# Antibody Fv mutations at the interface with a STAS domain protein

The target is a STAS domain-containing protein from Acetobacteraceae.

Target sequence: MAEAVQGGSPLISLPQRLDTSAAAELKALLLEETGAAEGAVPLLDASEVDYVGGLCLQLLLASGLKVGPCSEKAAEAFALFGVQQQLLEAMDEKESRHDG

Starting Fv, with the heavy chain (HC) and light chain (LC) each numbered sequentially: VH: QVQLTESGPGLVAPSQSLSITCTVSGFSLTLYSMHWVRQPPGKGLEWLVVIKYDDDKSYNSALKSRLSISKDNSKSQVFLKMNSLQTDDTAMYYCARQKVMDYWGQGTTLTVSS VL: DIELTQSPATLSVTPGDSVSLSCRASQSIDDDLHWYQQKSHESPRLLIKYVKYFLSGIPSRFSGSGSGTDFTLSINSVETEDFGMYFCQQTYSSQTTFGGGTKLEIK

Computed backbone of the complex, before any changes:
Amino acid sequence: MAEAVQGGSPLISLPQRLDTSAAAELKALLLEETGAAEGAVPLLDASEVDYVGGLCLQLLLASGLKVGPCSEKAAEAFALFGVQQQLLEAMDEKESRHDG
Amino acid sequence: QVQLTESGPGLVAPSQSLSITCTVSGFSLTLYSMHWVRQPPGKGLEWLVVIKYDDDKSYNSALKSRLSISKDNSKSQVFLKMNSLQTDDTAMYYCARQKVMDYWGQGTTLTVSS
Amino acid sequence: DIELTQSPATLSVTPGDSVSLSCRASQSIDDDLHWYQQKSHESPRLLIKYVKYFLSGIPSRFSGSGSGTDFTLSINSVETEDFGMYFCQQTYSSQTTFGGGTKLEIK
């Protein structure tokens, strides 16, 4: 209980629209938040995101950070770009076995 | 470095209109939604309205007939107007960023008194 | 509108006690439940998004749990800076609403 909540990684709140015009602001946000954080590794908060373009996606991948809360639209974009495993591995292991 | 600052008239007579401004810095209004929330003295929080990055708007259904919202992206300002004020509109008025409100202004007090 | 009922209305405790604050929704809201703290004469401060995700700088003594209709904010070993109001918020509906609040006060 406490350890799971102790994962209180700081969240980086992403803009709602991650198109090419957002790239400079997103880059600055990522540099500022990761450069200041010496403790816990932050998580990306994509819960309010409703569009992800390719340039911003590359910035997210380059950050090396994982996504915590994630909107359906952002998750769909990550799946379409084939990067969901690189970004969305917030959950644990697979179901191991079934007799069937 | 995200900052939000509300400014408003403070005291207004009943039946008049409220106009308040939220000035923001550290982020672009073309990329984030902005909300207004109010809090009557000693009471809880009531959501009023959102303006999204693309100017789409949604209002508290109970107050919709009295509310309007707009923004000026180049000036980093969001504007709230509320008509037909009554004494029970007395509250602290906050602007906040995003639907799950990660940044709040300090609020501006509105007193509606005859 | 989706109603959020917070209980108890007031919790009177001594620093060091552990407490749980309840938020109950009038219908299922999945995990779209968020917690705010408001100290006297201050703006609300977002503590937890989506039941369990913490904002930067939130002390580890805070924890969130629940889903559907029943949600809990827990504070392990309350400190003096924790006293104040706590509000839950649902964002499942476009008509976002807040609970009525729980006052955490010194005994």
């Amino acid at each position: 209980m406490a350890e799971a909540v102790q994962g209180g990684s700081p969240l980086i709140s992403l803009p709602q629209r991650l198109d090419t015009s957002a790239a400079a602001e997103l880059k600055a946000l990522l540099l500022e938040e990761t450069g200041a954080a010496e403790g816990a590794v932050p998580l990306l908060d994509a819960s309010e995101v409703d569009y992800v373009g390719g340039l911003c996606l590359q910035l997210l991948l380059a950050s090396g950070l994982k996504v915590g809360p994630c909107s359906e639209k952002a998750a769909e974009a990550f799946a379409l770009f084939g990067v969901q495993q690189q970004l969305l591995e917030a959950m644990d292991e697979k179901e191991s076995r079934h007799d069937g | 470095q995200v900052q939000l600052t509300e400014s408003g008239p403070g005291l207004v007579a009943p039946s008049q209109s409220l106009s308040i401004t939220c000035t923001v810095s550290g982020f672009s209004l073309t990329l984030y939604s902005m909300h207004w929330v109010r809090q009557p003295p000693g009471k809880g929080l009531e959501w009023l309205v959102v303006i999204k990055y693309d100017d789409d708007k949604s209002y508290n259904s109970a107050l919709k007939s009295r509310l309007s919202i707009s923004k000026d992206n180049s000036k980093s300002q969001v504007f709230l107007k509320m008509n037909s004020l009554q004494t029970d509109d007395t509250a602290m008025y906050y602007c906040a960023r995003q639907k799950v409100m990660d940044y709040w202004g300090q609020g501006t007090t509105l007193t509606v008194s005859s | 509108d989706i109603e959020l009922t917070q209980s108890p209305a007031t919790l009177s405790v001594t620093p060091g006690d552990s407490v749980s604050l309840s938020c109950r929704a009038s219908q299922s809201i999945d995990d779209d439940l968020h917690w705010y703290q408001q100290k006297s004469h201050e703006s609300p401060r977002l503590l937890i998004k989506y039941v369990k995700y913490f904002l930067s700088g939130i002390p580890s003594r805070f924890s969130g749990s629940g889903s559907g209709t029943d949600f809990t904010l827990s504070i392990n070993s309350v400190e003096t800076e924790d006293f104040g109001m706590y509000f839950c918020q649902q964002t499942y509906s476009s008509q976002t609403t807040f609970g009525g609040g729980t006052k955490l006060e010194i005994k």

All structures and binding outcomes here are in silico predictions from a model, not measurements.

## CDR-H3, CDR-L2 and the target's N-terminal region

Design 1 carries HC Q98->K / LC F54->H. In CDR-H3, HC Q98 hydrogen-bonds to the backbone of target L14 and rests against E48, while LC F54, in CDR-L2, lies on target V5 and G8. The pair is predicted to stabilize the complex, and this design becomes the running best.

HC K98 keeps the glutamine's contacts, adds a hydrogen bond to target S13 and reaches Q16. LC H54 bonds to the backbone of target G7 and pairs its main chain with that of L11. Elsewhere, HC S28 gains a hydrogen bond to target E25. A long, positive side chain plausibly suits a site with oxygen acceptors and a nearby glutamate, although the effects of the two mutations cannot be separated here.

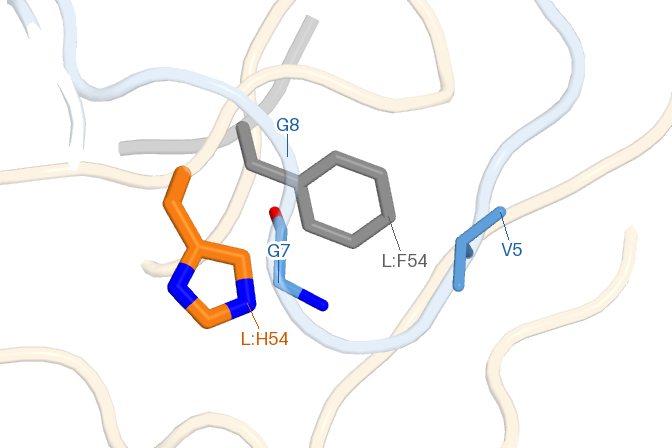
LC F54->H beside target V5, G7 and G8, with the old side chain in gray, the new one in orange and target residues in blue. Only one of the repeated predictions is pictured each time, with dashes for its possible hydrogen bonds; the discussion ignores those that don't recur across predictions.

## CDR-H1 and CDR-H2 around target Q16 and R17

Design 2 makes HC L31->H / LC D31->E. HC L31, in CDR-H1, forms main-chain hydrogen bonds with target Q16 and R17 and packs against R17, A22 and E25. LC D31, in CDR-L1, only grazes target K94 and R97. Predicted binding is essentially unchanged, so design 1 remains the running best.

HC H31 keeps the main-chain bonds and hydrogen-bonds to target S21 and E25, while LC E31 has no lasting contact. The packing on target R17 goes, as does the bond from HC S28 to target E25, so gains and losses may cancel.

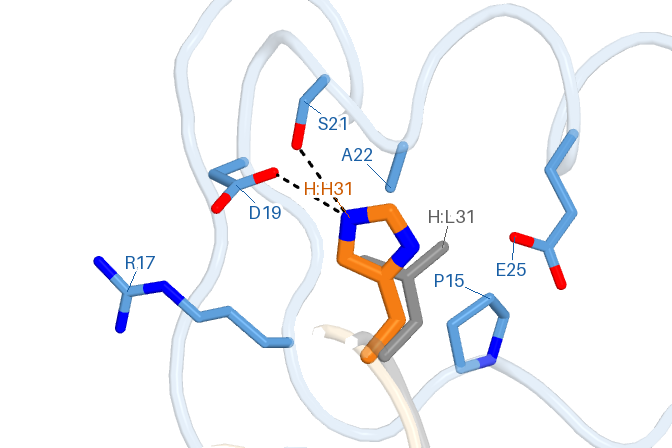
HC L31->H among target R17, S21, A22 and E25.

Design 3 tries HC T30->E / HC Y53->G. HC T30 sits at the fringe of target R17. HC Y53, in CDR-H2, lies across target Q16, R17 and D50 and hydrogen-bonds to D50. The result is a poorer predicted binder than the running best and is set aside.

HC G53 offers only a backbone bond to target Q16, and HC E30 stays peripheral. HC S33 loses its side-chain bond to target Q16, and HC D54 now lies near the like-charged target D50. Losing the ring and bringing acids together probably accounts for the cost, though the added glutamate may share in it.

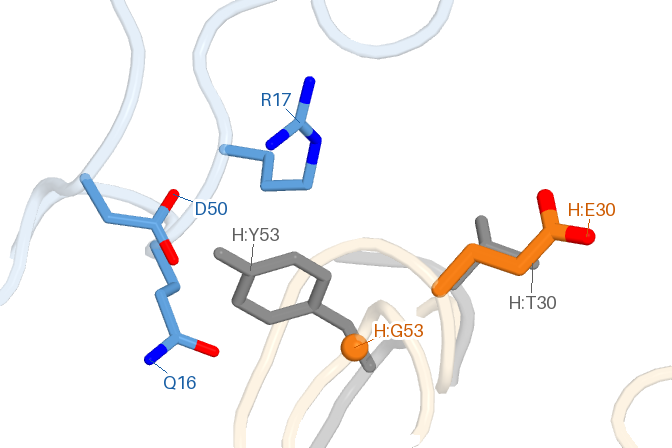
HC T30->E / HC Y53->G with target Q16, R17 and D50.

In design 4 the mutations are HC S28->A / HC Y53->F. Each removes a hydroxyl, from a serine bonded to target E25 and a tyrosine bonded to target D50. Together they are predicted to destabilize the complex, and neither is kept.

HC F53 still covers target Q16, R17 and D50 but cannot make the hydrogen bond, and HC A28 hardly reaches target E25. HC Y32 picks up a bond to that glutamate, while HC L31 loses its packing there. The likely reading is that at least one of the hydroxyls is a useful donor to its carboxylate.

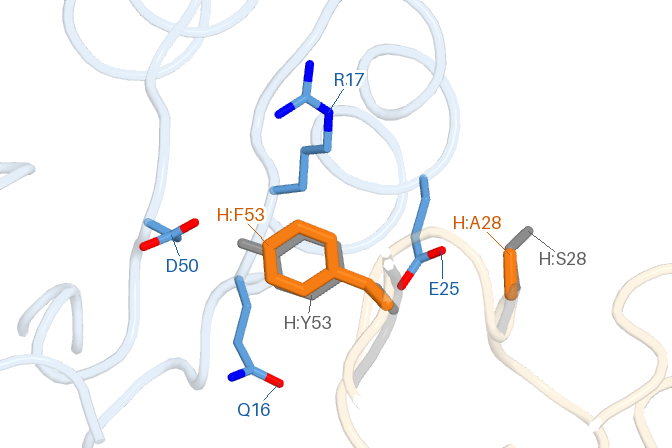
HC S28->A / HC Y53->F near target Q16, R17, E25 and D50.

## The tyrosines of both chains

Design 5 combines HC S33->R / HC Y53->S / LC Y50->R / LC Y53->Q. HC S33 bonds to target Q16 through both backbone and side chain, next to the patch covered by HC Y53. In CDR-L2, LC Y50 bonds to target S47 and touches P69 and R97, and LC Y53 sits on target L11, L43 and P69. This is a far poorer predicted binder, and it is dropped.

The model finds no reliable placement for the Fv, so there are no new contacts to read. Stripping aromatic surface from both chains while adding bulky charges could explain this, but no single mutation can be blamed.

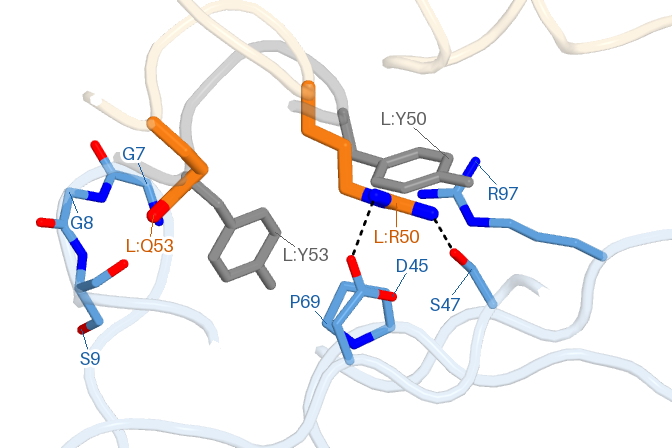
LC Y50->R / LC Y53->Q with nearby target residues including D45, S47, P69 and R97.

Design 6 introduces HC L31->Q / HC Y32->K / LC D30->P / LC Y50->D. HC L31 lies against target R17, A22 and E25, HC Y32 against target P15, and LC Y50 against target S47, P69 and R97. LC D30 has no regular partner on the target. The set is predicted to destabilize the complex severely, leaving design 1 as the running best.

The bound arrangement is again too uncertain to describe. Lysine may be a poor substitute for a ring against proline, and LC D50 would put an acid near the target's D45 and E48, but both explanations are conjecture.

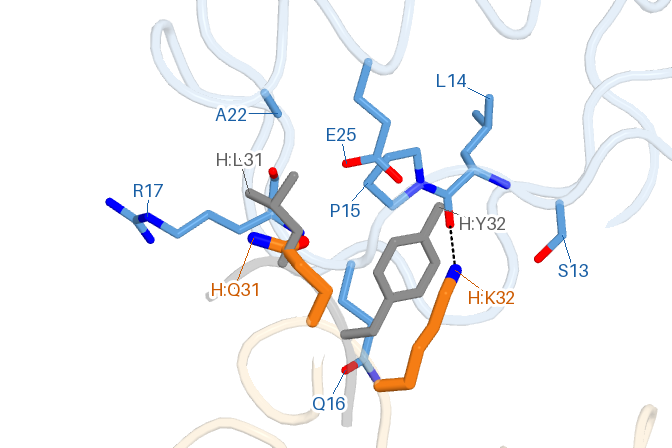
HC L31->Q / HC Y32->K alongside target P15, Q16, R17, A22 and E25.

Design 7 has a single mutation, LC Y53->T, at the ring that spans target L11, L43 and P69. It is a much poorer predicted binder and is not carried forward.

LC T53 reaches only target L11, and the neighbouring LC H54 loses both its packing on target G7 and its main-chain bond with L11. Threonine appears too short to cover this hydrophobic patch, and the tyrosine may also hold the adjacent backbone in position.

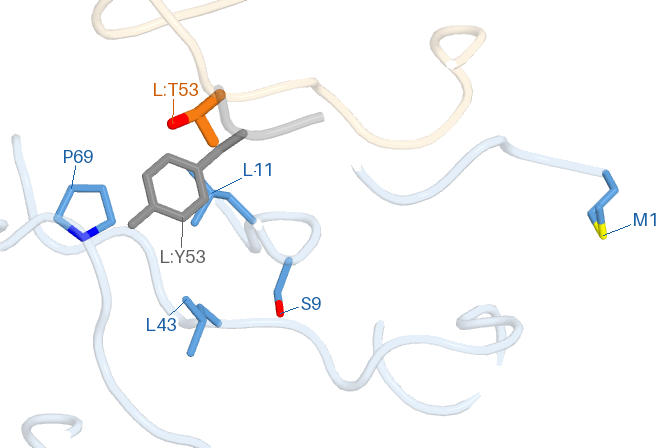
LC Y53->T facing target L11, L43 and P69.

Design 8 pairs HC Y32->A / HC Y53->F, removing the ring that rests on target P15 and the hydroxyl that bonds to target D50. The complex is predicted to be strongly destabilized, so the running best stands.

No dependable bound structure emerges. HC Y53->F was also part of design 4, where the loss was smaller, which suggests that the HC Y32 ring matters. Aromatic rings often stack well on proline, but the alanine is not tested alone.

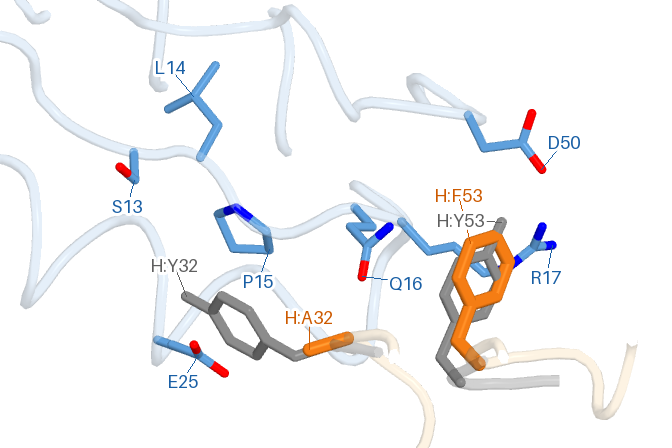
HC Y32->A / HC Y53->F around target P15, Q16, R17 and D50.

## CDR-H1 at the target helix, and the interface rim

Design 9 makes HC L31->H by itself, replacing the leucine that contacts target R17, A22 and E25. It is neither a better nor a poorer predicted binder, and design 1 stays in place.

As in design 2, HC H31 bonds to target S21 and E25 and preserves the main-chain pairing. Target E25 also exchanges its bond with HC S28 for one with HC Y32. Polar contacts and leucine packing seem to be worth about the same here.

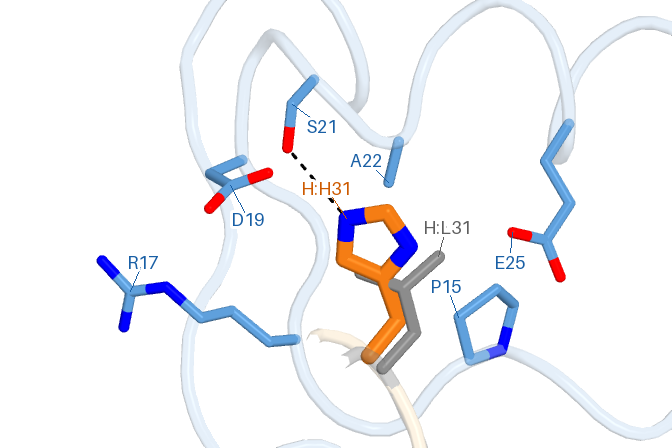
HC L31->H next to target R17, S21, A22 and E25.

Design 10 carries HC L31->N / HC S33->A. The leucine packs toward the target helix at A22 and E25, and the serine hydroxyl bonds to target Q16. This pair gives a poorer predicted binder and is discarded.

HC N31 keeps the main-chain pairing and adds bonds to target D19 and the R17 backbone, but no longer contacts E25. HC A33 retains only its backbone bond to target Q16. The lost hydroxyl or the reduced packing could be responsible, and the new hydrogen bonds evidently do not compensate.

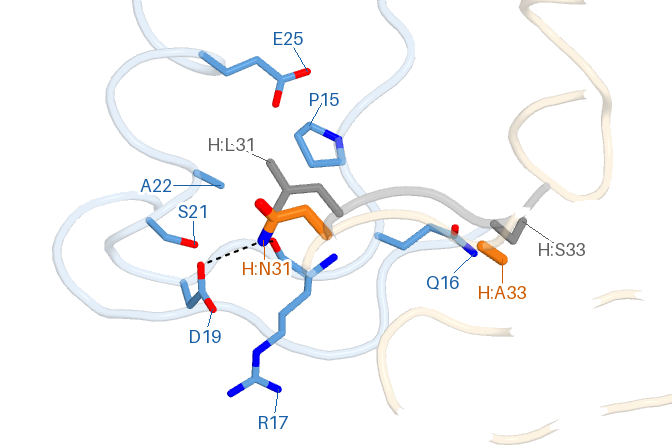
HC L31->N / HC S33->A with target Q16, R17, D19, A22 and E25.

Design 11 brings together HC L31->H / HC M101->F / LC L55->M / LC Q95->P. Only HC L31 has consistent target contacts, at Q16, R17, A22 and E25. The other positions lie in CDR-H3, CDR-L2 and CDR-L3, respectively. The combination is predicted to stabilize the complex, and all four mutations pass into the new running best.

HC H31 again bonds to target S21 and E25, LC M55 brushes target P10, and HC F101 and LC P95 make no stable contact with the target. These contacts do not explain the gain. Since the histidine alone was neutral, the other mutations may help through loop shape or packing within the Fv.

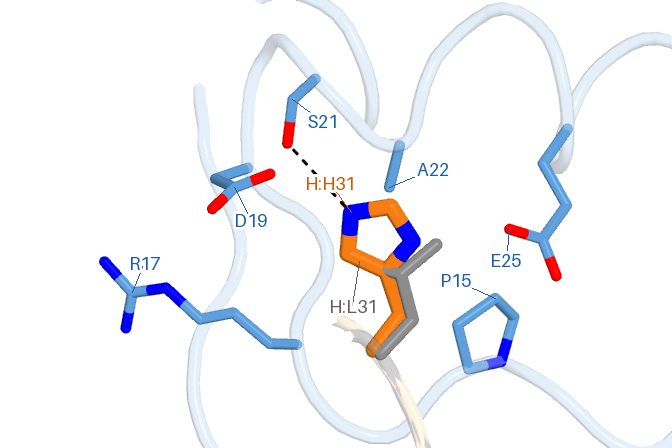
HC L31->H shown with target P15, R17, D19, S21, A22 and E25.

## CDR-L2 and CDR-H1 on the flanks of the site

Design 12 applies LC H54->L to a residue whose main chain pairs with target L11. Predicted binding stays level with design 11, which remains the running best.

LC L54 only skims target G8 through L11, while LC M55 now packs against target L11, perhaps offsetting the lost bond. Histidine thus seems dispensable here. That hints that HC K98 mattered more in design 1, though removing the phenylalanine could also have helped.

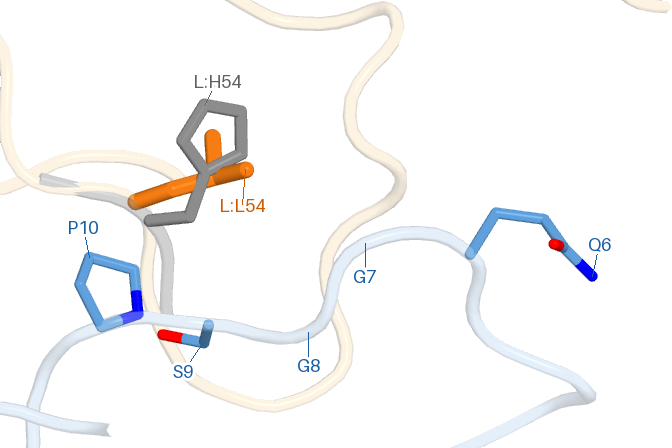
LC H54->L along the target stretch from Q6 to P10.

Design 13 tests HC F27->M / LC Y50->P. HC F27, in CDR-H1, is only marginally in contact with target E25, whereas LC Y50 bonds to target S47 and lies against S47 and P69. The predicted stability of the complex is about the same, and neither mutation is adopted.

HC M27 remains marginal, and LC P50 touches only target P69. Unless the two changes offset each other, the tyrosine's bond to target S47 appears to bring little net benefit.

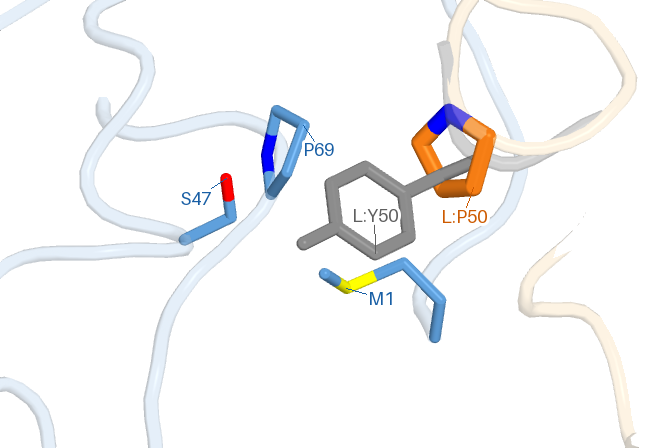
LC Y50->P near target M1, S47 and P69.

Design 14 makes LC Y50->G alone, deleting the side chain that meets target S47 and P69. It is a better predicted binder than design 11 and takes over as the running best.

LC G50 has no persistent contact, but the adjacent framework residue LC K49 gains a hydrogen bond to target S47. Glycine may give the lysine the room or backbone freedom to settle there. The rigid proline of design 13 also removed the aromatic ring, yet produced no such bond.

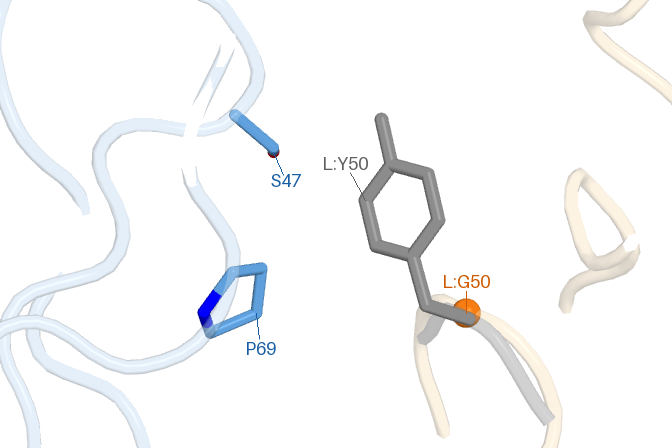
LC Y50->G beside target S47 and P69.

Design 15 is the reversion HC H31->L. The histidine bonds to target S21, E25 and the A22 backbone, in addition to its main-chain pairing with Q16 and R17. The reversion is an equally good predicted binder, or close to it, so the running best keeps the histidine.

HC L31 holds the same main-chain pairing and packs against target R17, A22 and E25, and HC S28 recovers its bond to target E25. This mirrors design 9 and supports an even trade between the two side chains.

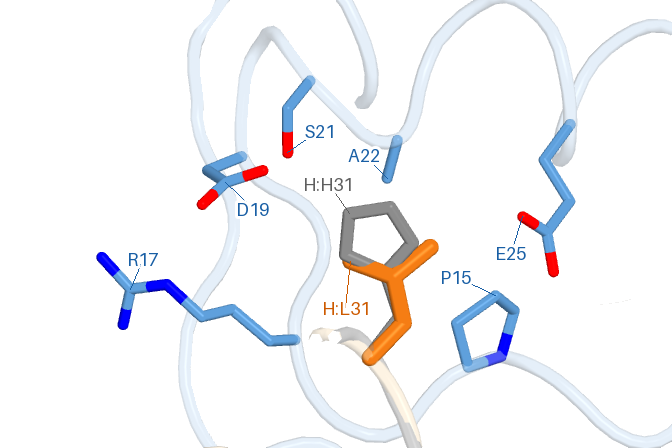
HC H31->L among target R17, S21, A22 and E25.

## The whole interface

Design 14 is the best overall and a far better predicted binder than the starting Fv. It carries HC L31->H / HC Q98->K / HC M101->F / LC Y50->G / LC F54->H / LC L55->M / LC Q95->P.

Final sequence: VH: QVQLTESGPGLVAPSQSLSITCTVSGFSLTHYSMHWVRQPPGKGLEWLVVIKYDDDKSYNSALKSRLSISKDNSKSQVFLKMNSLQTDDTAMYYCARKKVFDYWGQGTTLTVSS VL: DIELTQSPATLSVTPGDSVSLSCRASQSIDDDLHWYQQKSHESPRLLIKGVKYHMSGIPSRFSGSGSGTDFTLSINSVETEDFGMYFCQQTYSSPTTFGGGTKLEIK

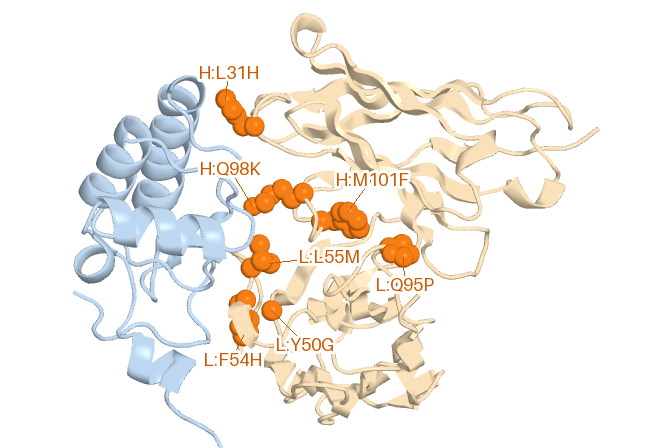
The final complex, with the target in pale blue, the binder in pale orange and side chains that differ from the start as orange spheres.

The predictions favor a binder that follows the target's L11 to R17 stretch with backbone hydrogen bonds and covers nearby surfaces with aromatic rings. The clearest case is tyrosine at LC 53, over target L11, L43 and P69. Combined mutations also support HC Y32 on target P15, HC Y53 with its hydroxyl on target D50, and the small donor HC S33 at target Q16.

Lysines appear well suited near the acidic residues. In the final model, HC K98 bonds to target S13 and L14 beside E48, and LC K49 forms salt bridges with target D45 and E48. The backbones of HC K99 and V100 also bond to target E48. Glycine is favored at LC 50, while histidine and leucine serve about equally at HC 31 and LC 54. HC F101, LC M55 and LC P95 are supported only as a group.

The predictions argue against shrinking the rings at LC 53, HC 32 or HC 53, and against removing the hydroxyls that meet target Q16 and D50. They also disfavor replacing several interface tyrosines at once with charged or smaller polar residues.